The target was an anti-sigma factor antagonist from the Bacteroidota/Chlorobiota group.

Target sequence: MKTRTINDGAVGIIEVKSSLINEEEIALLKDAVSDFIEQGIKRVIIDLSKVNLINSIGIGALISAYTNFSRNGGEILLSGVNKSIKNIFIITKLSTVFEIYDKTEEAINKFQLTKINKIIN

Starting minibinder sequence: SEMRRKLLILKRALRILRRDPGQLIPGEDADVDEEEAEEESARAAQGAPRFFREELDEVDEAIAEVDQ

Predicted complex (target, then binder):
Amino acid sequence: MKTRTINDGAVGIIEVKSSLINEEEIALLKDAVSDFIEQGIKRVIIDLSKVNLINSIGIGALISAYTNFSRNGGEILLSGVNKSIKNIFIITKLSTVFEIYDKTEEAINKFQLTKINKIIN
Amino acid sequence: SEMRRKLLILKRALRILRRDPGQLIPGEDADVDEEEAEEESARAAQGAPRFFREELDEVDEAIAEVDQ
Repeated sequence: MKTRTINDGAVGIIEVKSSLINEEEIALLKDAVSDFIEQGIKRVIIDLSKVNLINSIGIGALISAYTNFSRNGGEILLSGVNKSIKNIFIITKLSTVFEIYDKTEEAINKFQLTKINKIIN
Repeated sequence: SEMRRKLLILKRALRILRRDPGQLIPGEDADVDEEEAEEESARAAQGAPRFFREELDEVDEAIAEVDQ
């Protein structure tokens, strides 16, 4: 699990490494989410491009991340979701809740566009 | 409310997922021994028999906050 921030701490990025299927990996994700919330970082991208295995517990952790960021006025985007995982998101209708991007750069651009709109308004 | 609708979708998804918490979803490019990964996933699922209680509570709390 690797974490970084960009735009002077305005956006957090969580890179999940190879899998999200066990308690240790789930705890690492939940800790990264909690750490960003404590830092006041409200915009996060979860990069799943290196994830080749996920289970229902892993998807539950993503749901928890979304819920906790939403409660704190924040937003989570997903990037790099492979076809098999995306199909599960479609079947469960999670694709209507999570904004999913092919690449992390596209998700970063979404946050930059939203920042511009808030300034203008 | 759009957020309330999204939270209800999350709640339903957790209920579906709770029925098979160890269900493995391999990626297309997975270079992984699927039998070994399936055993690890099943073992992790056995260790969490109260699956999604925290997640469901979090979603319910978020819904209550939106309804306020």

All structures and binding effects described here were computed, and none was measured.

## Step 1: L14M/P21E

In the presence of L14M/P21E, predicted binding to the target was diminished. In the binder's first helix, Met14 lay against target Ile63 as leucine had. In the following loop, Glu21 still hydrogen-bonded to target Ser56, but proline's backbone-to-backbone bond was gone, as was the bond from binder Asp20 to that serine. The disturbed loop was a plausible cause, although the edits were not separated. The starting design remained the parent sequence.

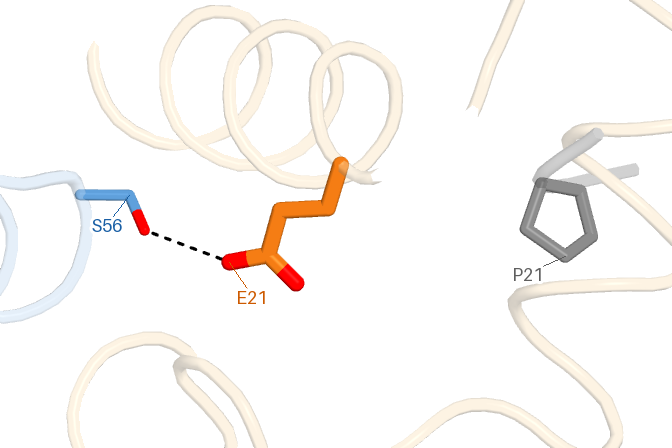
P21E near target Ser56, with the old binder laid onto the new pose, the old side chain gray, the new one orange and target residues blue. In every panel, a dashed line is a polar contact in that particular model; a bond that most other predictions lack is treated as absent in the text.

## Step 2: E65L

Against the parent sequence, E65L was predicted to be about equivalent, and it was not kept. Glu65, in the binder's second helix, had formed a salt bridge with target Arg71, which leucine only grazed. Binder Ala62 also lost touch with the arginine. The bridge seemed dispensable, perhaps because binder Glu61 still paired with the same charge.

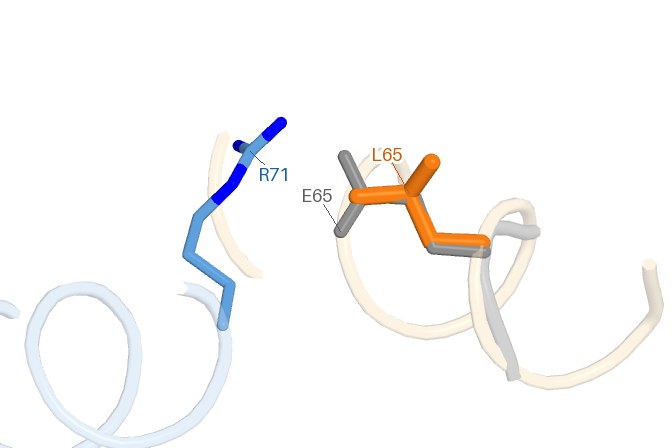
E65L beside target Arg71.

## Step 3: G27A

Computed affinity for the target improved after G27A. This binder loop position kept its backbone hydrogen bond with target Asn52, and the new methyl group added packing against that residue, while binder Val32 left target Leu53. Either the added contact or alanine's more restricted backbone could have helped. The edit entered the parent sequence.

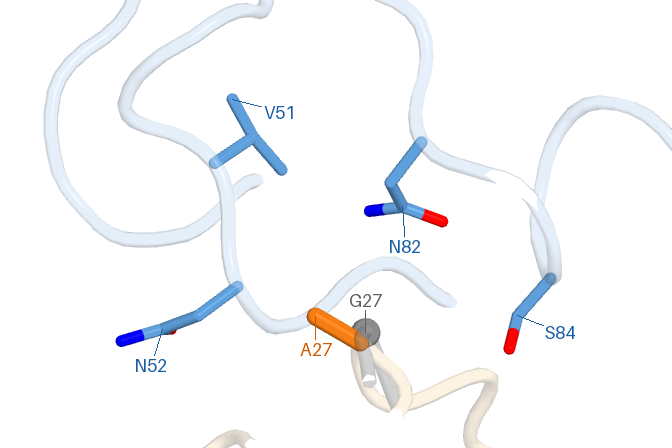
G27A among target Val51, Asn52, Asn82 and Ser84.

## Step 4: L17T/F52Q

Swapped into the parent sequence, L17T/F52Q severely impaired modelled binding. Thr17, in the binder's first helix, still met target Ser56 and Ile59, but Gln52, in the second, gave up the phenyl ring's packing against target Ser56 and Ile57. The pose shifted, and binder Asp20 and Pro21 lost hydrogen bonds to this patch. Two polar replacements probably covered it poorly, though neither could be blamed alone. Both were discarded.

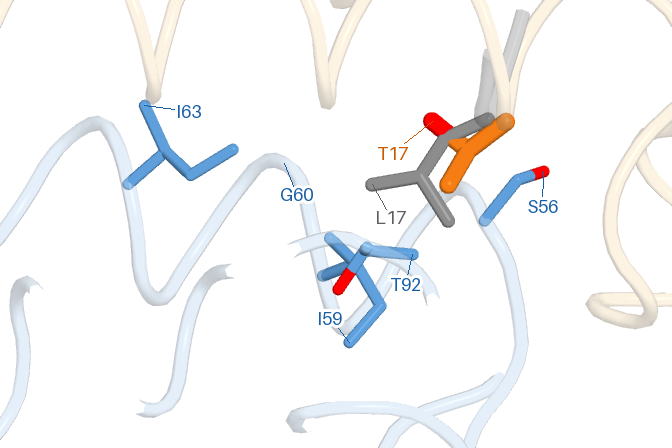
L17T with target Ser56, Ile59, Gly60, Ile63 and Thr92.

## Step 5: P21L

The predicted grip of the P21L variant loosened greatly, and proline was retained. Binder Pro21 had rested on target Ile57 and made backbone hydrogen bonds with both Ser56 and Ile57. Leucine merely brushed Ser56, and the neighboring bond from binder Asp20 disappeared. This single edit suggested that proline's ring shaped the loop for backbone pairing, a service that hydrophobic bulk could not replace.

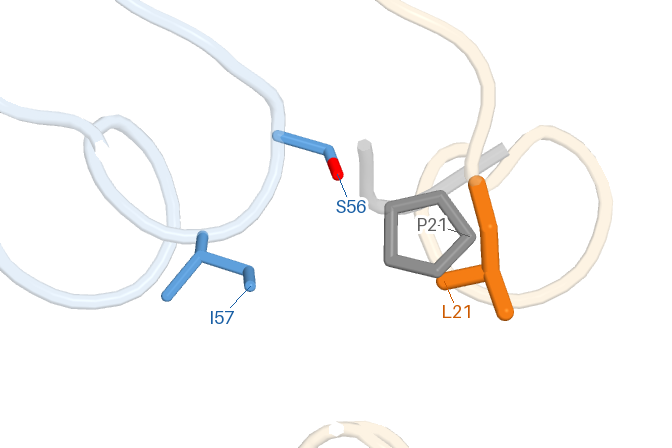
P21L beside target Ser56 and Ile57.

## Step 6: P26V/F51K

Within the binding region, P26V/F51K favored predicted binding, and both edits were carried forward. In the binder's strand, position 26 exchanged a backbone hydrogen bond to target Ser84 for packing against target Leu53, which binder Val32 and Ala37 now also reached. In the second helix, Lys51 only skimmed target Glu23 and Ile57, where phenylalanine had packed. Valine suits strands, and the cluster around Leu53 may have supplied the gain, but its share was not isolated.

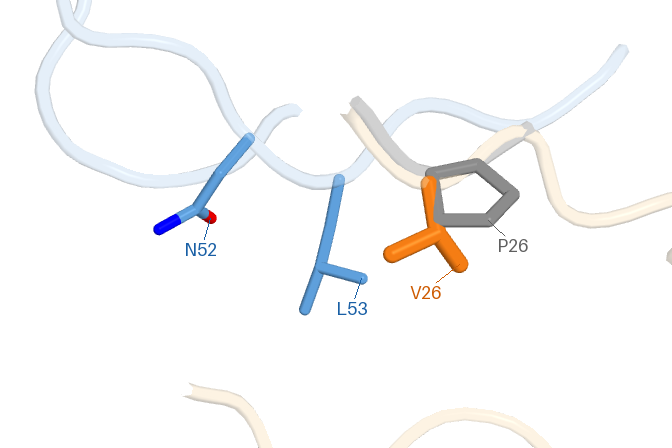
P26V beside target Asn52 and Leu53.

## Step 7: F52A/V59P

With F52A/V59P present, computed binding appeared sharply diminished, and the pair was rejected. The variant could not be placed reliably on the target, so its contacts were unknown. In the parent sequence, Phe52 had covered target Ser56 and Ile57, while Val59 lightly touched target Ile63 and Thr67. Removing the aromatic ring, interrupting the second helix with proline, or both could have been responsible.

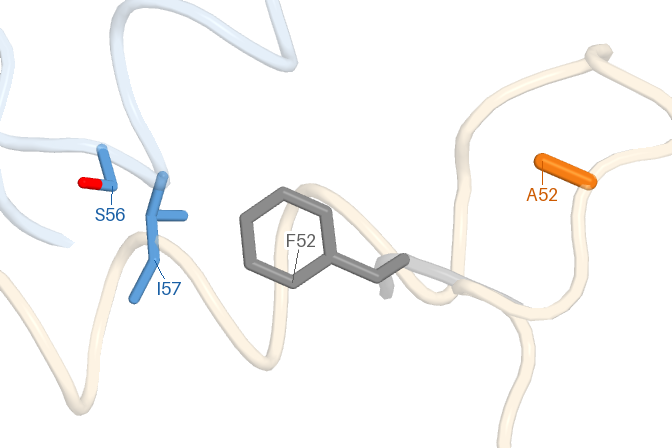
F52A near target Ser56 and Ile57, with the variant laid onto the earlier design's pose.

## Step 8: A27V/E61N

Compared with the parent sequence, A27V/E61N was predicted to bind more weakly and was dropped. Binder Val27 kept the backbone bond and packing with target Asn52 and also reached target Asn82. Binder Asn61, being neutral, could not preserve the salt bridge to target Arg71, and binder Pro21 came away from target Ile57. The extra loop contact thus brought no net benefit, though which edit carried the cost was unresolved.

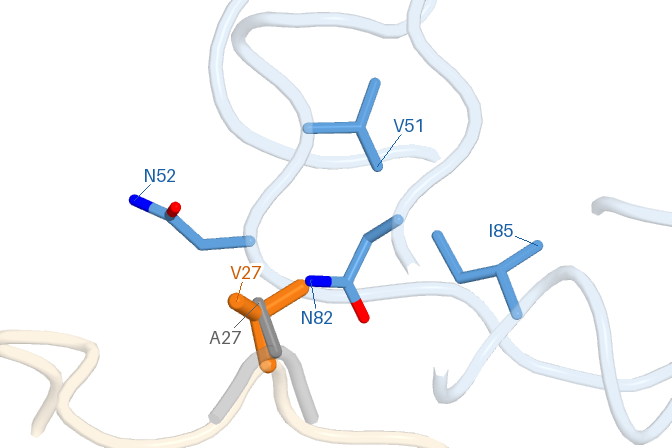
A27V among target Val51, Asn52, Asn82 and Ile85.

## Step 9: A45Y/A62E

Predicted affinity fell steeply after A45Y/A62E, so both alanines stayed in the binder's second helix. Ala45 had just reached target Ile57, whereas tyrosine found no lasting partner. Glu62 lost alanine's packing against target Arg71 and hardly met Thr67. Nearby, binder Glu58 lost its hydrogen bond to target Ser64, and binder Glu61 its bridge to Arg71. One or both larger side chains may have unseated this helix.

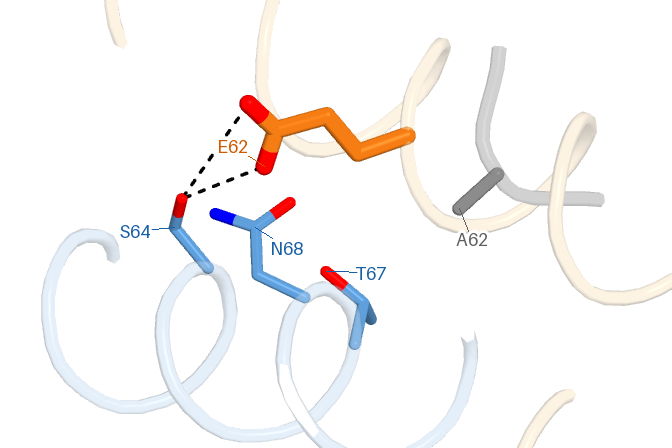
A62E near target Ser64, Thr67 and Asn68, with the old binder laid onto the new pose.

## Step 10: A30H

Introduced into the parent sequence, A30H impaired predicted binding and was set aside. In this binder loop, histidine lay against target Asn52 just as alanine had. Changes elsewhere were mixed: binder Pro21 regained a backbone bond to target Ile57, while binder Ala48 and Glu55 lost packing with target Ile57 and Gly60, respectively. The contacts offered no clear explanation.

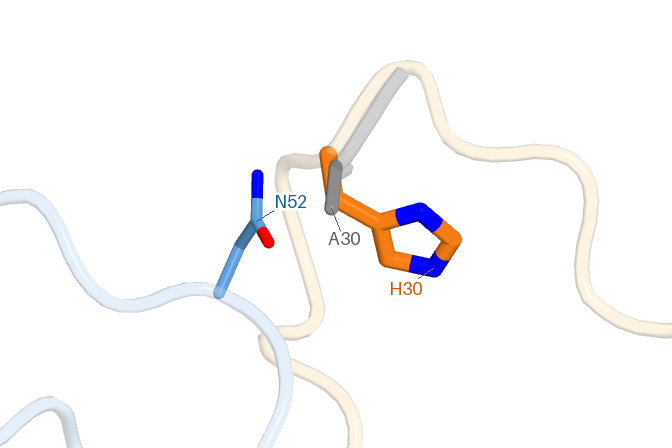
A30H beside target Asn52.

## Step 11: L7I

The modelled grip of the L7I variant neither tightened nor loosened appreciably. Leu7, in the binder's first helix, had scarcely reached target Thr67, and isoleucine made no persistent contact. Binder Met3 also parted from target Ser70, suggesting that this edge of the interface contributed little. The parent sequence was left as it was.

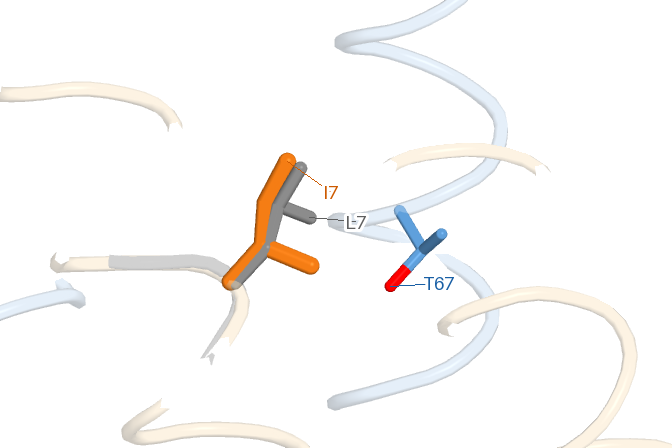
L7I near target Thr67.

## Step 12: I16L

Within the binder's first helix, I16L disfavored computed binding and was not adopted. Isoleucine had made only glancing contact with target Thr92, and leucine had no steady partner. So small a difference did not account for the result, and an effect on the binder's own packing remained a conjecture.

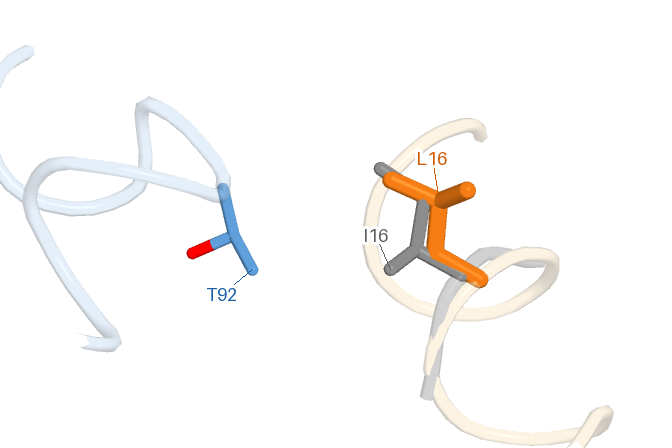
I16L near target Thr92.

## Step 13: A13L/S41K

In the presence of A13L/S41K, predicted binding declined. Binder Leu13 extended alanine's contact with target Leu94 to Ile63 and Thr92. In the second helix, however, binder Lys41 forfeited serine's hydrogen bond to target Asn55 and found no substitute, and binder Pro21 and Leu24 lost packing with target Ile57 and Leu53. Either the missing polar bond or crowding by leucine could have outweighed the wider hydrophobic contact. Neither edit was kept.

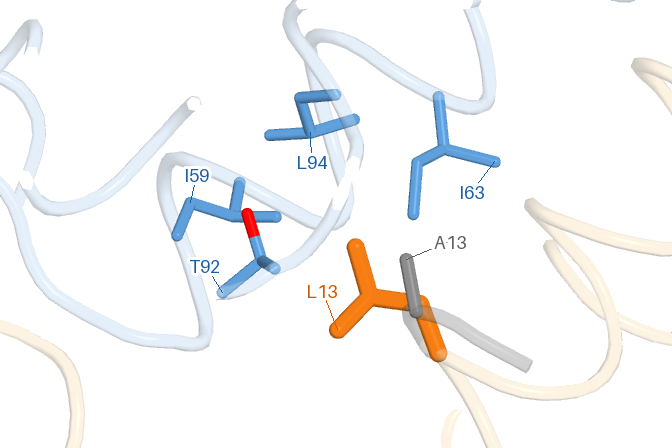
A13L among target Ile59, Ile63, Thr92 and Leu94.

## Step 14: I25F/E55R

Set against the parent sequence, I25F/E55R was predicted to bind more strongly. Phe25 preserved the binder strand's backbone pairing with target Ile54 and its packing against Ile54 and Ile88, while trading target Ser84 and Ile85 for Asn55 and Ile59. In the second helix, binder Glu55 had lain against target Gly60 and Ser64; arginine covered Gly60 and Ala61 and hydrogen-bonded to the backbone of target Ile57.

The binder's Ala27 and Glu28 also gained contacts with target Asn82. A ring suited to the isoleucine-rich surface and a long donor able to reach the target's backbone were both plausible contributors. The edits joined the parent sequence together.

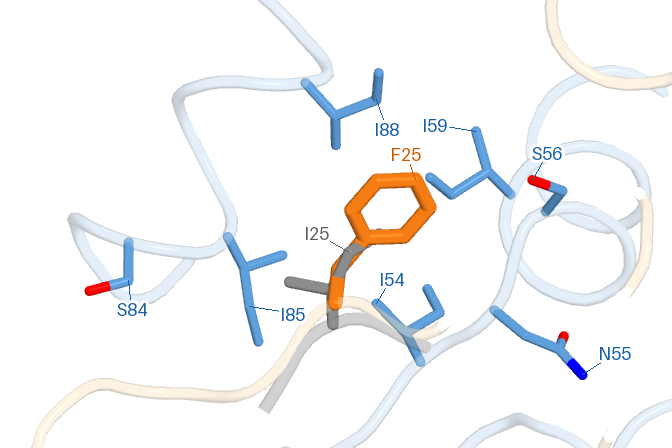
I25F among target Ile54, Asn55, Ile59, Ser84, Ile85 and Ile88.

## Step 15: L17S/P21Y

Modelled affinity was greatly reduced after L17S/P21Y, and the pair was discarded. Binder Ser17 still touched target Ser56 but no longer reached the hydrophobic Ile59. Binder Tyr21 lost proline's backbone bonds to target Ser56 and Ile57 and only grazed them. The result agreed with the earlier edits at both positions, although Leu17 had never been changed alone.

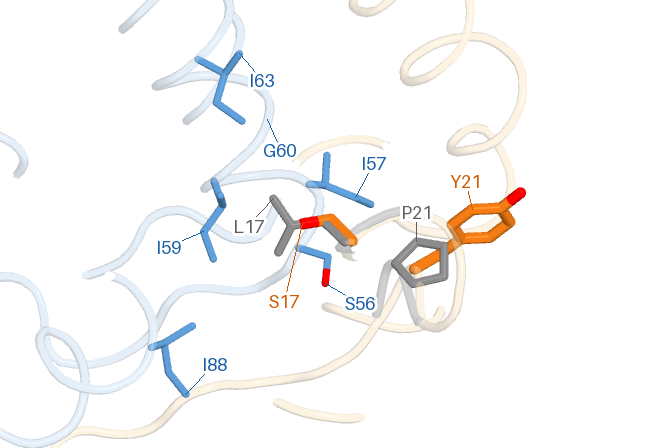
L17S/P21Y with target Ser56, Ile57, Ile59, Gly60, Ile63 and Ile88.

## Step 16: E61A

Placed in the parent sequence, E61A did not appreciably alter predicted binding and was not carried forward. Alanine removed the salt bridge from binder Glu61 to target Arg71, leaving the one from binder Glu65. This mirrored step 2 and suggested that one acidic partner sufficed. It also cast suspicion on A27V in step 8, albeit in a different background.

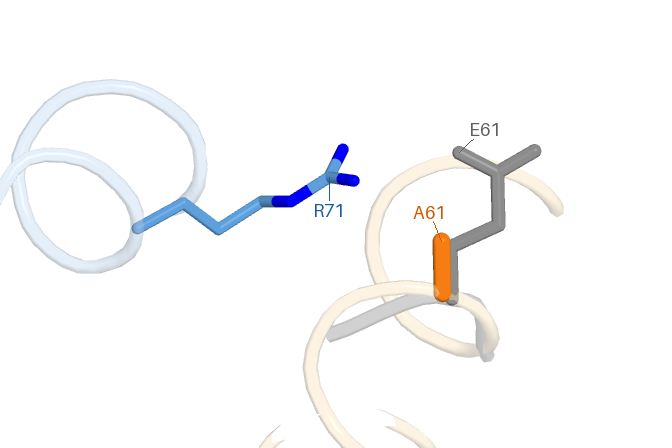
E61A beside target Arg71.

## Step 17: L14I/E28D

The computed grip of the L14I/E28D variant stayed about the same, and the parent sequence stood. Binder Ile14 maintained the hydrophobic contact with target Ile63. In the loop, binder Asp28 kept the backbone bond to target Asn82 and replaced the one to Ser84 with a different hydrogen bond. Binder Pro21 lost its backbone bonds to the target, a loss perhaps offset by new packing of binder Val32 and Phe52 against target Leu53 and Ser56.

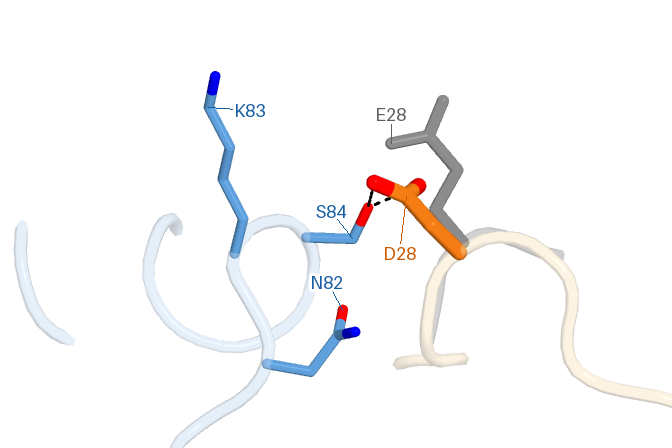
E28D beside target Asn82, Lys83 and Ser84.

## Step 18: L24F/R55H

Within the binding region, L24F/R55H had a roughly neutral influence on predicted binding and was not retained. In the binder's strand, Phe24 added target Asn55 to leucine's contact with Leu53. Binder His55 lay against target Gly60 and Ser64 without arginine's bond to Ile57, and the backbone bonds of binder Pro21 again disappeared. Gains and losses may have balanced, or those bonds mattered less than the shape proline gave the loop.

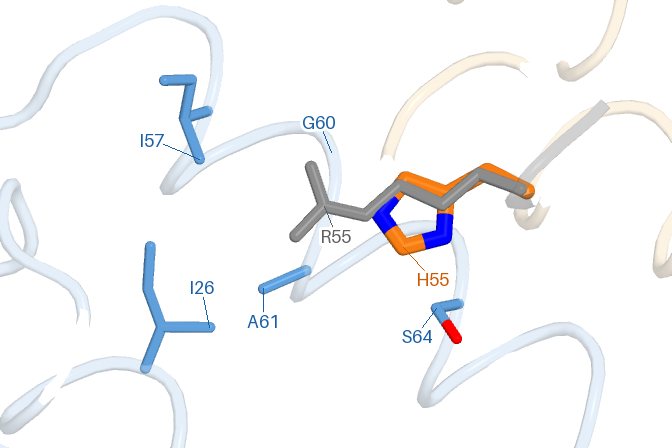
R55H among target Ile26, Ile57, Gly60, Ala61 and Ser64.

## Step 19: A27G/R50E

With A27G/R50E present, modelled binding appeared essentially unaffected, and neither edit was kept. Binder Gly27 held the backbone bond with target Asn52 but lost alanine's packing against Asn52 and Asn82. Binder position 50 had no lasting target contact with either charge. The advantage of alanine in step 3 may therefore have depended on context, or the charge reversal may have masked its loss.

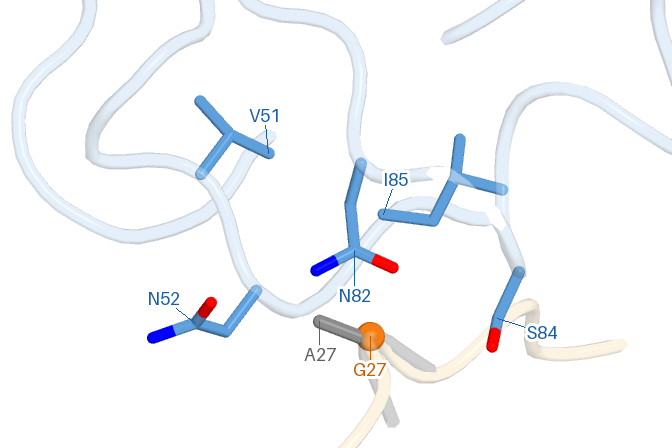
A27G among target Val51, Asn52, Asn82, Ser84 and Ile85.

## The resulting design

The best design carried I25F/P26V/G27A/F51K/E55R and was predicted to bind far better than the starting sequence. Its interface was modelled with confidence, and in it binder Lys51 formed a salt bridge with target Glu23.

Final sequence: SEMRRKLLILKRALRILRRDPGQLFVAEDADVDEEEAEEESARAAQGAPRKFRERLDEVDEAIAEVDQ

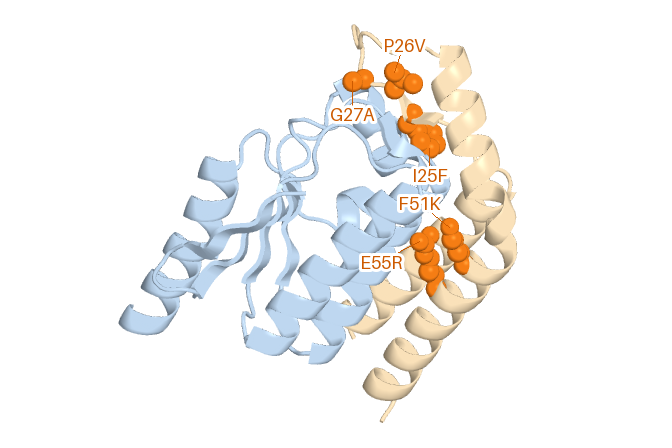
The whole final complex, with the target pale blue, the binder pale orange and side chains that differ from the start as orange spheres.

The predictions favored a binder that paired its backbone with the target from Asn52 to Ile57 and surrounded that pairing with hydrophobic side chains. Proline at binder position 21 was the clearest preference, since every variant lacking it fared worse. Large nonpolar residues at binder positions 17 and 52, against target Ile59 and Ile57, also appeared important, though that evidence came from paired edits. Binder Leu10 and Leu14 extended this surface over target Ile63, and isoleucine seemed acceptable at 14.

In the binder's strand, the predictions favored an aromatic residue at 25 and valine at 26, which arrived with arginine at 55 and lysine at 51, respectively. They favored keeping a small residue at 27, alanine at 30 and isoleucine at 16, while either Glu61 or Glu65 seemed enough to meet target Arg71. They disfavored replacing the proline, stripping the hydrophobic cover around it, and the combinations that put proline at binder position 59 or bulky side chains at 13, 41, 45 and 62, including the one that sacrificed the hydrogen bond from binder Ser41 to target Asn55.